The target is an OsmC family peroxiredoxin from an Acidobacteriota bacterium.

Target sequence (residues cited without a prefix): MDDEQGNSGAKPIELALLALGGCTGFDVITILRKMRQPVVGYDIELHAQQRSEPPRVFTHVTIKHKLSGRIKPEALEKAIHLSETRYCSVSAMIAKTAKIETTFEIIPETEAAGE

Starting antibody Fv (heavy chain H:, light chain L:, each numbered sequentially): VH: QVQLQESGPGLVKPSETLSLTCTVSGGSISDSYIYWGWIRQPPGKGLEWIGSIYDSGSTYYNPSLKSRVTISVDTSKNQFSLKMNSMTAADTAVYYCARIERGRRGGLYLAFAIIFAYWGQGTLVTVSS VL: QSALTQPPSVSGAPGQRVAISCTGSSANLDGYRKAHWYQQLPRTAPKLLIYGADKRASGVPDRFSGSQSGTSASLVITGLQPEDEADYFCQSFDYDNDAYVFGTGTKVTVL

Here is the predicted structure of the unmutated complex.
Amino acid sequence: MDDEQGNSGAKPIELALLALGGCTGFDVITILRKMRQPVVGYDIELHAQQRSEPPRVFTHVTIKHKLSGRIKPEALEKAIHLSETRYCSVSAMIAKTAKIETTFEIIPETEAAGE
Amino acid sequence: QVQLQESGPGLVKPSETLSLTCTVSGGSISDSYIYWGWIRQPPGKGLEWIGSIYDSGSTYYNPSLKSRVTISVDTSKNQFSLKMNSMTAADTAVYYCARIERGRRGGLYLAFAIIFAYWGQGTLVTVSS
Amino acid sequence: QSALTQPPSVSGAPGQRVAISCTGSSANLDGYRKAHWYQQLPRTAPKLLIYGADKRASGVPDRFSGSQSGTSASLVITGLQPEDEADYFCQSFDYDNDAYVFGTGTKVTVL
Repeated sequence: MDDEQGNSGAKPIELALLALGGCTGFDVITILRKMRQPVVGYDIELHAQQRSEPPRVFTHVTIKHKLSGRIKPEALEKAIHLSETRYCSVSAMIAKTAKIETTFEIIPETEAAGE
Repeated sequence: QVQLQESGPGLVKPSETLSLTCTVSGGSISDSYIYWGWIRQPPGKGLEWIGSIYDSGSTYYNPSLKSRVTISVDTSKNQFSLKMNSMTAADTAVYYCARIERGRRGGLYLAFAIIFAYWGQGTLVTVSS
Repeated sequence: QSALTQPPSVSGAPGQRVAISCTGSSANLDGYRKAHWYQQLPRTAPKLLIYGADKRASGVPDRFSGSQSGTSASLVITGLQPEDEADYFCQSFDYDNDAYVFGTGTKVTVL
């Protein structure tokens, strides 16, 4: 995860962005598995903009869920919905001060034969 | 560009089954991430989603109508259809078919952005004895 | 019954600004769930105007804009023109009822 400033290393605010990714990513994969969706791969990318003046809180956050496998888009959206409204405290906290835009893509699976 | 056209009877007797067909041109009914749906509008009133079909197989219905609605696809004719049983006067409405898309930002899909992107002209169905 | 409430009507003179509200609940509108807006000219099918709360569909003039804060969304028309006289509907997905829902509709009258 990286911010628009291009700085290396983990600033305290960047740990908040990582916490968001870990929190919602864990929720989503857990829920998809319970829904019997065959997830082959899952990456989550986060990007954030900050206020120019202190305190430099997040103002915009983009969450990109990148999944591979035979996953129904509706199942993914239910998993994201449950994370964002029920389970992810970090998302709920950040949403108070930032506009969050959630996107996804589902990449066709490339499962090995006989799996 | 995608175009949709409804066809079917304009008059249905009470208790009978409505059968409508939507013909899709300028695009494939088998496109990924696309839902094909039916919406109705009683005269002078608002819009009600009836149901939709995804990927030629998965169907989603308004729970208030689910018991009497069936949506199906004929991929060889590039068409999808609505059957609604047990019609009553309350079902008199303009019926629209629509191409339902996921909103996009760049090359990505927006979560929770299911939009009714293209609509047919609508066909008035009157339920009367 | 719609889970998205709109005023029944608004009016304005040519050139003026009108705003249409769409009020929902946390089940259908929040910081993540966005409103979409449709224009329905008399005796025609609805046409998409705004999606994702604030993104204009192709070909929609920039005098149409959208915004959303929490469970409340707004469509604004600036520089009102006679051809803007139409019904306007917001739309979202209702997670309590697992249904796509349209707002109650707002008639815009150009005076």

All structures and binding effects here are model predictions, and experiments might show something different.

Predicted binding after H:Y109R is much weaker. In the starting design, our first reference, H:Tyr109 of CDR-H3 lies against Phe104 on a target strand, and their backbones share a hydrogen bond. With arginine the model cannot place the antibody reliably, perhaps because a flexible, charged side chain is a poor neighbor for the phenyl ring.

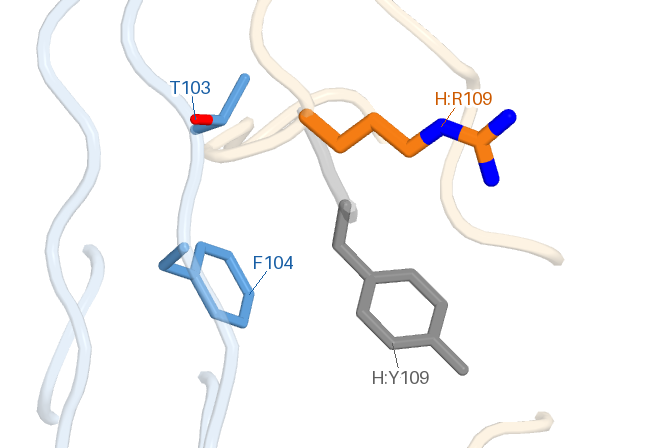
H:Y109R laid onto the reference pose beside Thr103 and Phe104, with the old side chain gray, the new one orange and target residues blue. Here and below, any dashes link polar atoms that lie close in one sampled model; the text follows the consensus of the predictions, so the two can differ.

The H:A111L mutant is dropped, as it is expected to bind worse. H:Ala111 pairs its backbone with Thr102 and nestles against Thr102 and Phe104. Leucine yields no dependable complex, which suggests there is little spare room where the loop meets the strand.

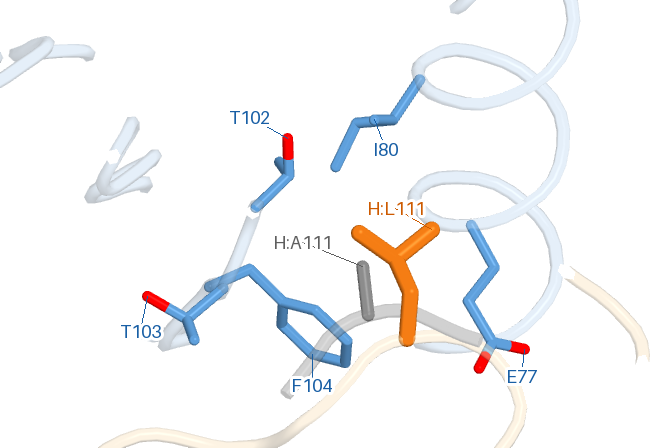
H:A111L with Glu77, Ile80, Thr102 and Phe104.

Our model suggests that H:L108E+H:I114L greatly enhances recognition of the target, and this mutant becomes the reference. Both substitutions lie in CDR-H3. H:Leu108 rested on Lys64, Thr103 and Glu105; glutamate keeps the first two contacts and adds a hydrogen bond to Thr103, though it approaches the like-charged Glu105. H:Leu114 only grazes Glu77, where isoleucine had no lasting contact. Elsewhere, H:Arg102 gains packing on Pro73 and H:Arg105 on Thr103, while H:Tyr60 loses its hydrogen bond to Glu74. This mutant alone cannot divide the credit between the two changes.

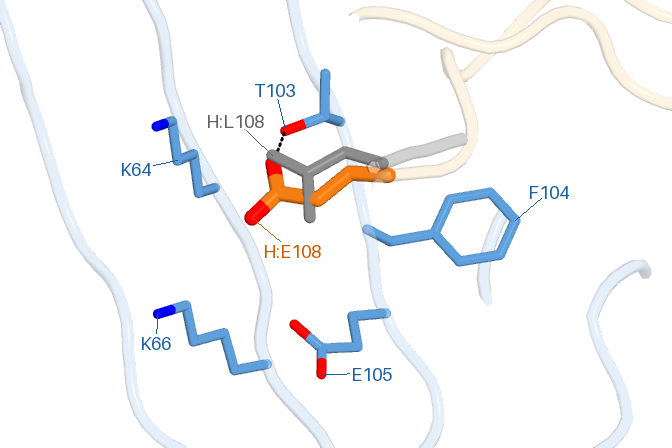
H:L108E with Lys64, Lys66, Thr103 and Glu105.

Computed binding after H:R102L is far weaker. H:Arg102 in CDR-H3 bridges the target's helix and strand, touching Pro73, Glu77 and Phe104 and forming a salt bridge with Glu77. Leucine retains only Phe104, and the hydrogen bond from H:Tyr35 to Glu74 also disappears. Both reach and positive charge seem to matter here.

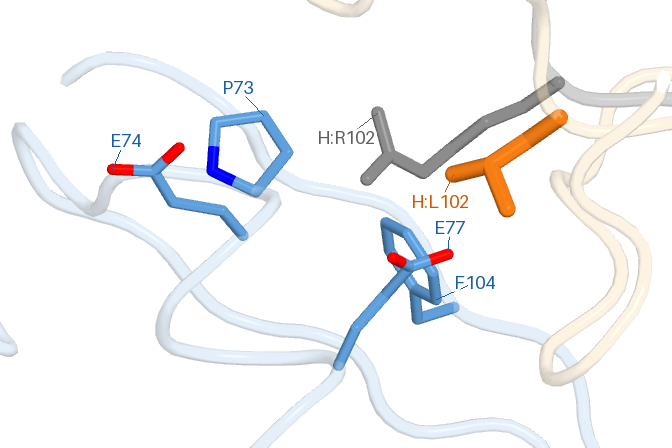
H:R102L with Pro73, Glu74, Glu77 and Phe104.

The H:Y109V mutant shows no real predicted gain or loss, so the reference stands. Valine preserves both the backbone hydrogen bond and the packing with Phe104. Taken with the arginine result, this implies that an aromatic ring is optional, provided the side chain offers a nonpolar surface suited to strand pairing.

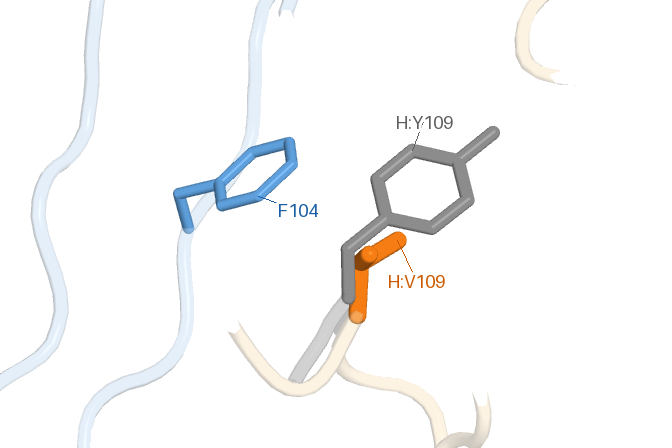
H:Y109V beside Phe104.

Our model suggests that H:E108L strongly hinders recognition. Restoring leucine removes the hydrogen bond to Thr103, and the added packing of H:Arg102 and H:Arg105 goes with it. Because H:Leu114 is still present, this reversal points to glutamate as the key to the earlier gain. A carboxylate probably suits the polar surface of Thr103 and Lys64 well enough to outweigh the nearby Glu105.

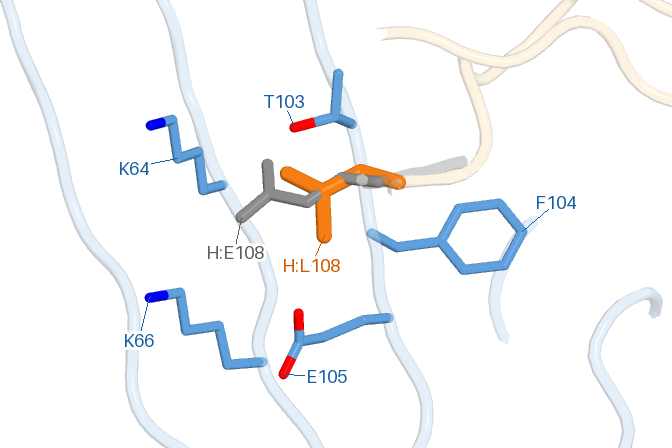
H:E108L with Lys64, Lys66, Thr103 and Glu105.

Modelled binding after H:F112N is weaker. H:Phe112 in CDR-H3 sits on Ile80 and His81 of the helix, with its backbone hydrogen-bonded to Glu77. Asparagine gives up all of this and merely brushes Glu84. It is probably too small and polar to cover the patch.

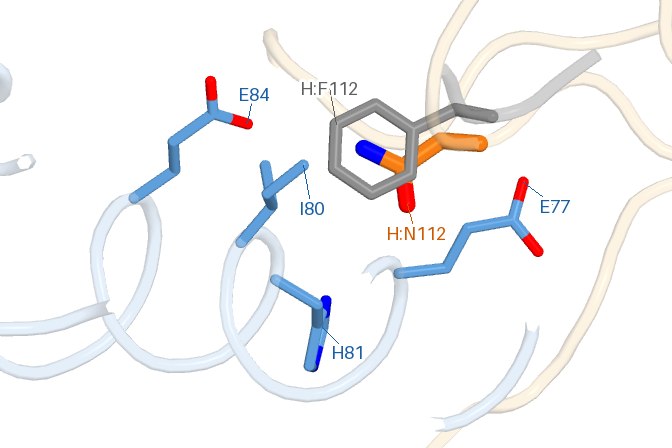
H:F112N with Glu77, Ile80, His81 and Glu84.

The L:R33N mutant is discarded, with much poorer predicted binding. L:Arg33 in CDR-L1 leans on His81 in the reference, whereas the short asparagine makes no sustained contact with the target. The substitution also removes a positive charge near Glu84, this arginine's salt-bridge partner in the starting design.

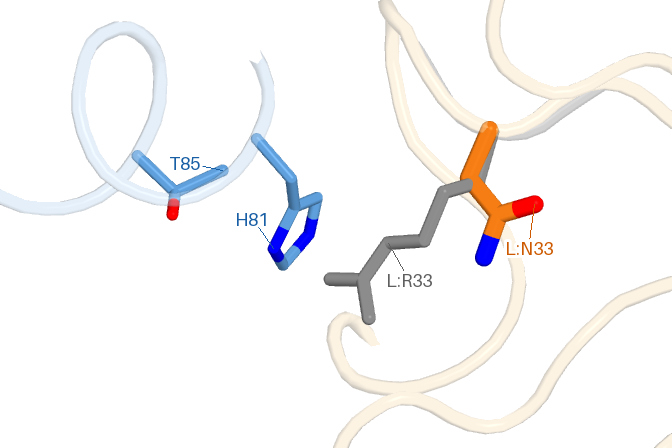
L:R33N with His81 and Thr85.

Our model suggests that L:R33Q hinders recognition too, though less severely. The longer glutamine still reaches His81, and H:Tyr60 regains its hydrogen bond to Glu74, but H:Tyr54 and H:Arg102 lose packing on the helix. Length appears to recover part of what arginine provides, and charge may account for the rest.

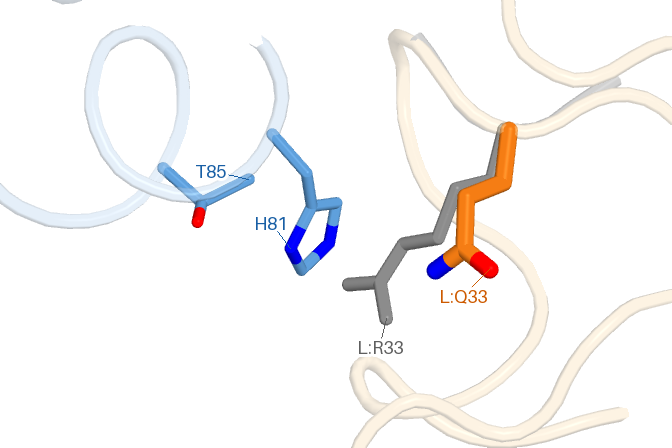
L:R33Q with His81 and Thr85.

Binding after H:Y35F is predicted to be much weaker. H:Tyr35 in CDR-H1 hydrogen-bonds to Glu74, and phenylalanine is left hardly touching that residue. Since the two side chains differ only by a hydroxyl, that bond is likely an important anchor at this end of the helix.

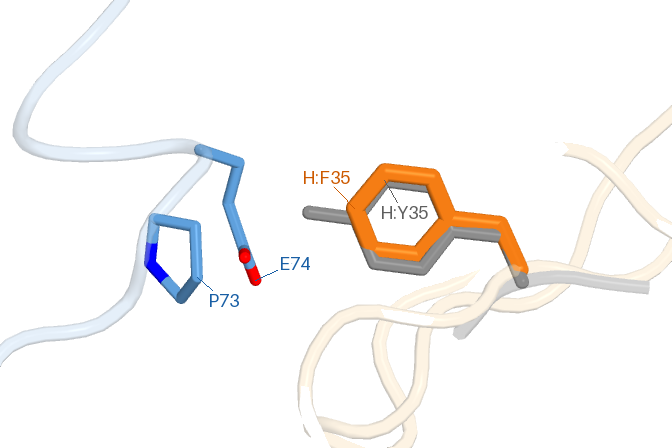
H:Y35F with Pro73 and Glu74.

The H:F112P mutant is set aside, as it is computed to bind far worse. The model finds no trustworthy arrangement for the complex. Proline lacks the backbone NH that could donate a hydrogen bond to Glu77, and it may also distort the loop beside the strand-pairing H:Ala111.

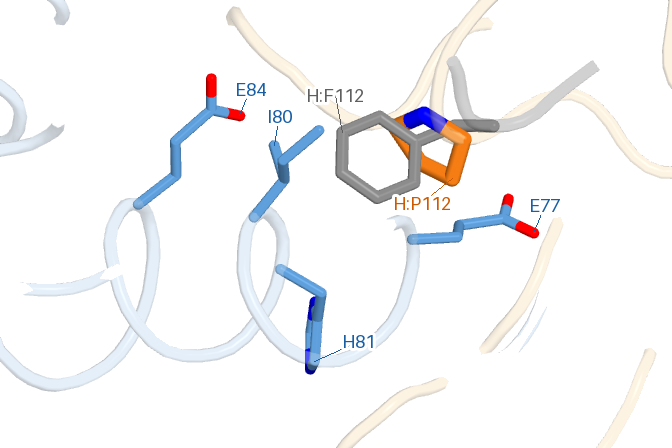
H:F112P with Glu77, Ile80, His81 and Glu84.

Our model suggests that H:F112L impairs recognition. Leucine keeps the backbone bond to Glu77 and packs against Glu77 and His81, but it lets go of Ile80, which H:Ala111 now touches. Hydrophobicity alone seems insufficient, and a broad, flat ring may fit the helix better.

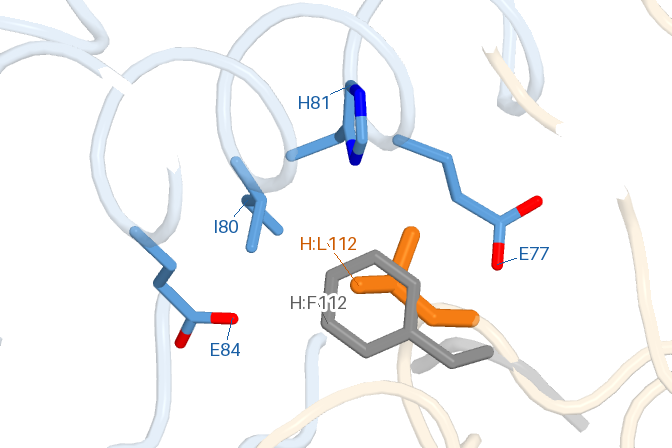
H:F112L with Glu77, Ile80, His81 and Glu84.

Predicted binding after H:F112Y is stronger, making this the new reference. Tyrosine retains the Glu77 backbone bond and the His81 contact. In place of Ile80 it packs on Glu84 and hydrogen-bonds to it. L:Asp96 loses a hydrogen bond to His81, but keeping the ring while adding a hydroxyl for the carboxylate apparently more than compensates.

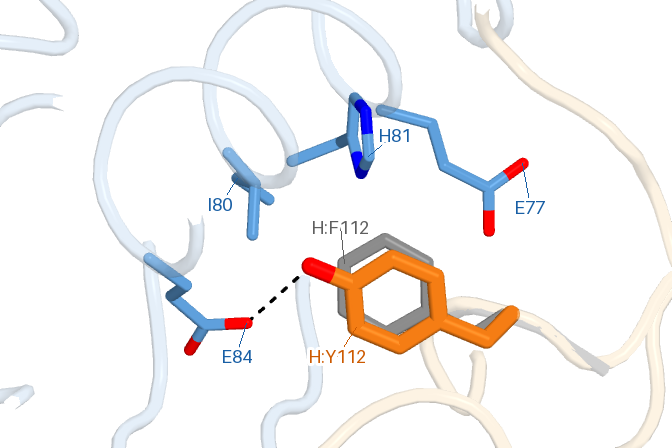
H:F112Y with Glu77, Ile80, His81 and Glu84.

The H:R105T mutant is dropped, with far worse binding expected. H:Arg105 in CDR-H3 stretches over Glu101 and Thr103 and forms a salt bridge with Glu101. Threonine gives no reliable binding geometry, plausibly because it has neither the length nor the charge to hold this part of the strand.

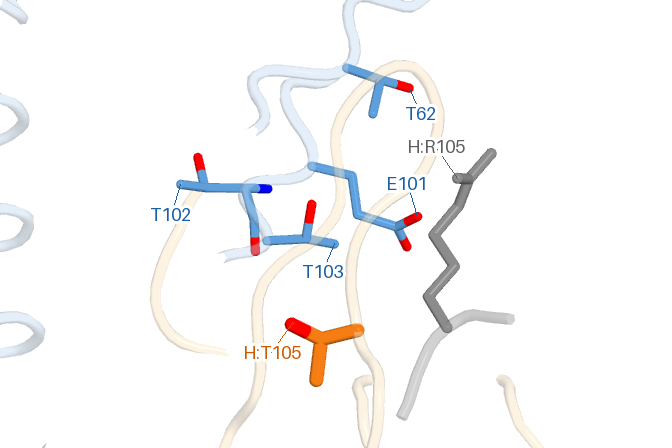
H:R105T laid onto the reference pose, with Thr62, Glu101, Thr102 and Thr103.

Our model suggests that L:D98N has essentially no effect on recognition, and the reference keeps aspartate. The salt bridge from L:Asp98 in CDR-L3 to Lys78 vanishes, and asparagine forms nothing stable in its place. This ion pair evidently contributes little, perhaps because water competes for both charges.

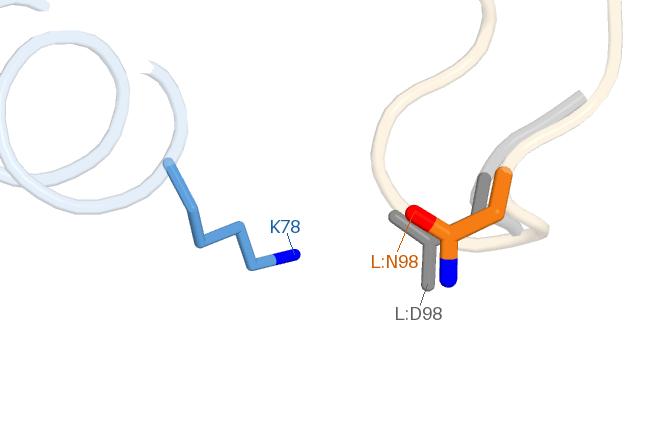
L:D98N beside Lys78.

Computed binding after L:L29P is stronger, and the substitution joins the reference. Neither leucine nor proline at this CDR-L1 position holds a contact with the target, so the effect is presumably indirect. L:Asp30 now packs on Thr85, L:Arg33 hydrogen-bonds to His81, and H:Tyr112 bonds to the His81 backbone. Meanwhile H:Ser56 loses Lys72 and Glu74, and L:Tyr32 loses its packing on Glu84. Proline may stiffen the loop in a shape that presents its neighbors better to the helix.

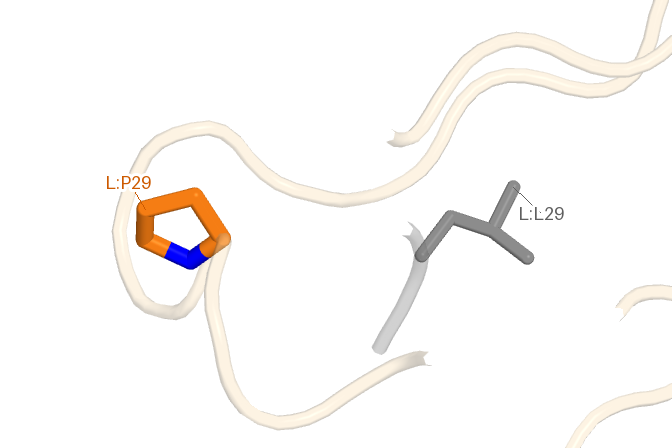
L:L29P with the previous binder laid onto the new pose and no target residue close enough to draw.

The L:D30E mutant is not kept, since it is predicted to bind worse. In CDR-L1, L:Asp30 rests against Thr85, while glutamate trades that contact for a hydrogen bond from its backbone to His81. The charge is unchanged, so the extra length may be the problem, although the contacts do not settle it.

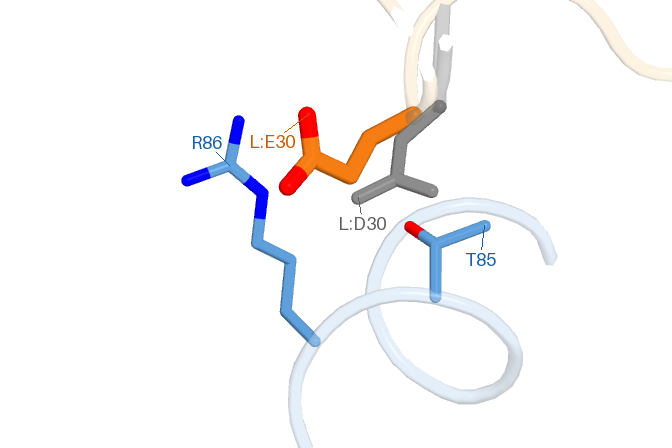
L:D30E with Thr85 and Arg86.

The best design carries H:L108E+H:F112Y+H:I114L+L:L29P and is predicted to bind far better than the start. Its interface is modelled with confidence and includes a salt bridge from H:Glu108 to Lys64.

Final sequence: VH: QVQLQESGPGLVKPSETLSLTCTVSGGSISDSYIYWGWIRQPPGKGLEWIGSIYDSGSTYYNPSLKSRVTISVDTSKNQFSLKMNSMTAADTAVYYCARIERGRRGGEYLAYALIFAYWGQGTLVTVSS VL: QSALTQPPSVSGAPGQRVAISCTGSSANPDGYRKAHWYQQLPRTAPKLLIYGADKRASGVPDRFSGSQSGTSASLVITGLQPEDEADYFCQSFDYDNDAYVFGTGTKVTVL

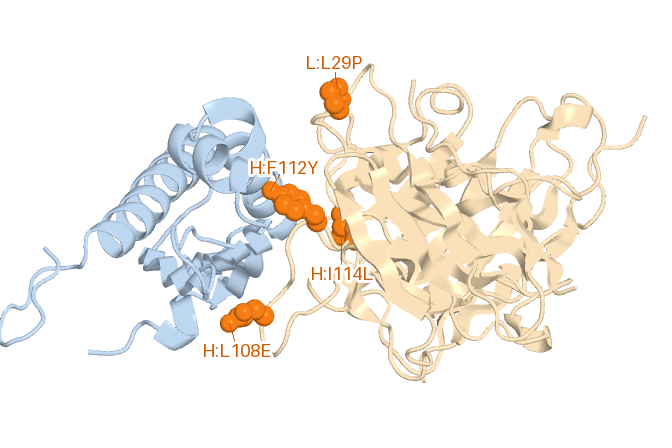
The final complex, with the target pale blue, the binder pale orange and side chains that differ from the start as orange spheres.

The predictions favor a binder that grips the target's strand and neighboring helix together. Along the strand, CDR-H3 pairs its backbone with Thr102 and Phe104. This works best with a small residue at H:111, tyrosine or valine at H:109, glutamate at H:108 facing Lys64 and Thr103, and arginine at H:105 for Glu101.

Along the helix, the model prefers the H:Tyr35 hydroxyl for Glu74, arginine at H:102 for Glu77, and tyrosine at H:112 together with arginine at L:33 for His81 and Glu84. Proline at L:29 and the short aspartate at L:30 appear to support that grip, while the salt bridge to Lys78 looks dispensable.

The predictions argue against replacing those three arginines with shorter neutral residues, removing the H:Tyr35 hydroxyl, or putting leucine at H:108 or H:111. They also disfavor arginine at H:109 and non-aromatic residues at H:112, especially proline.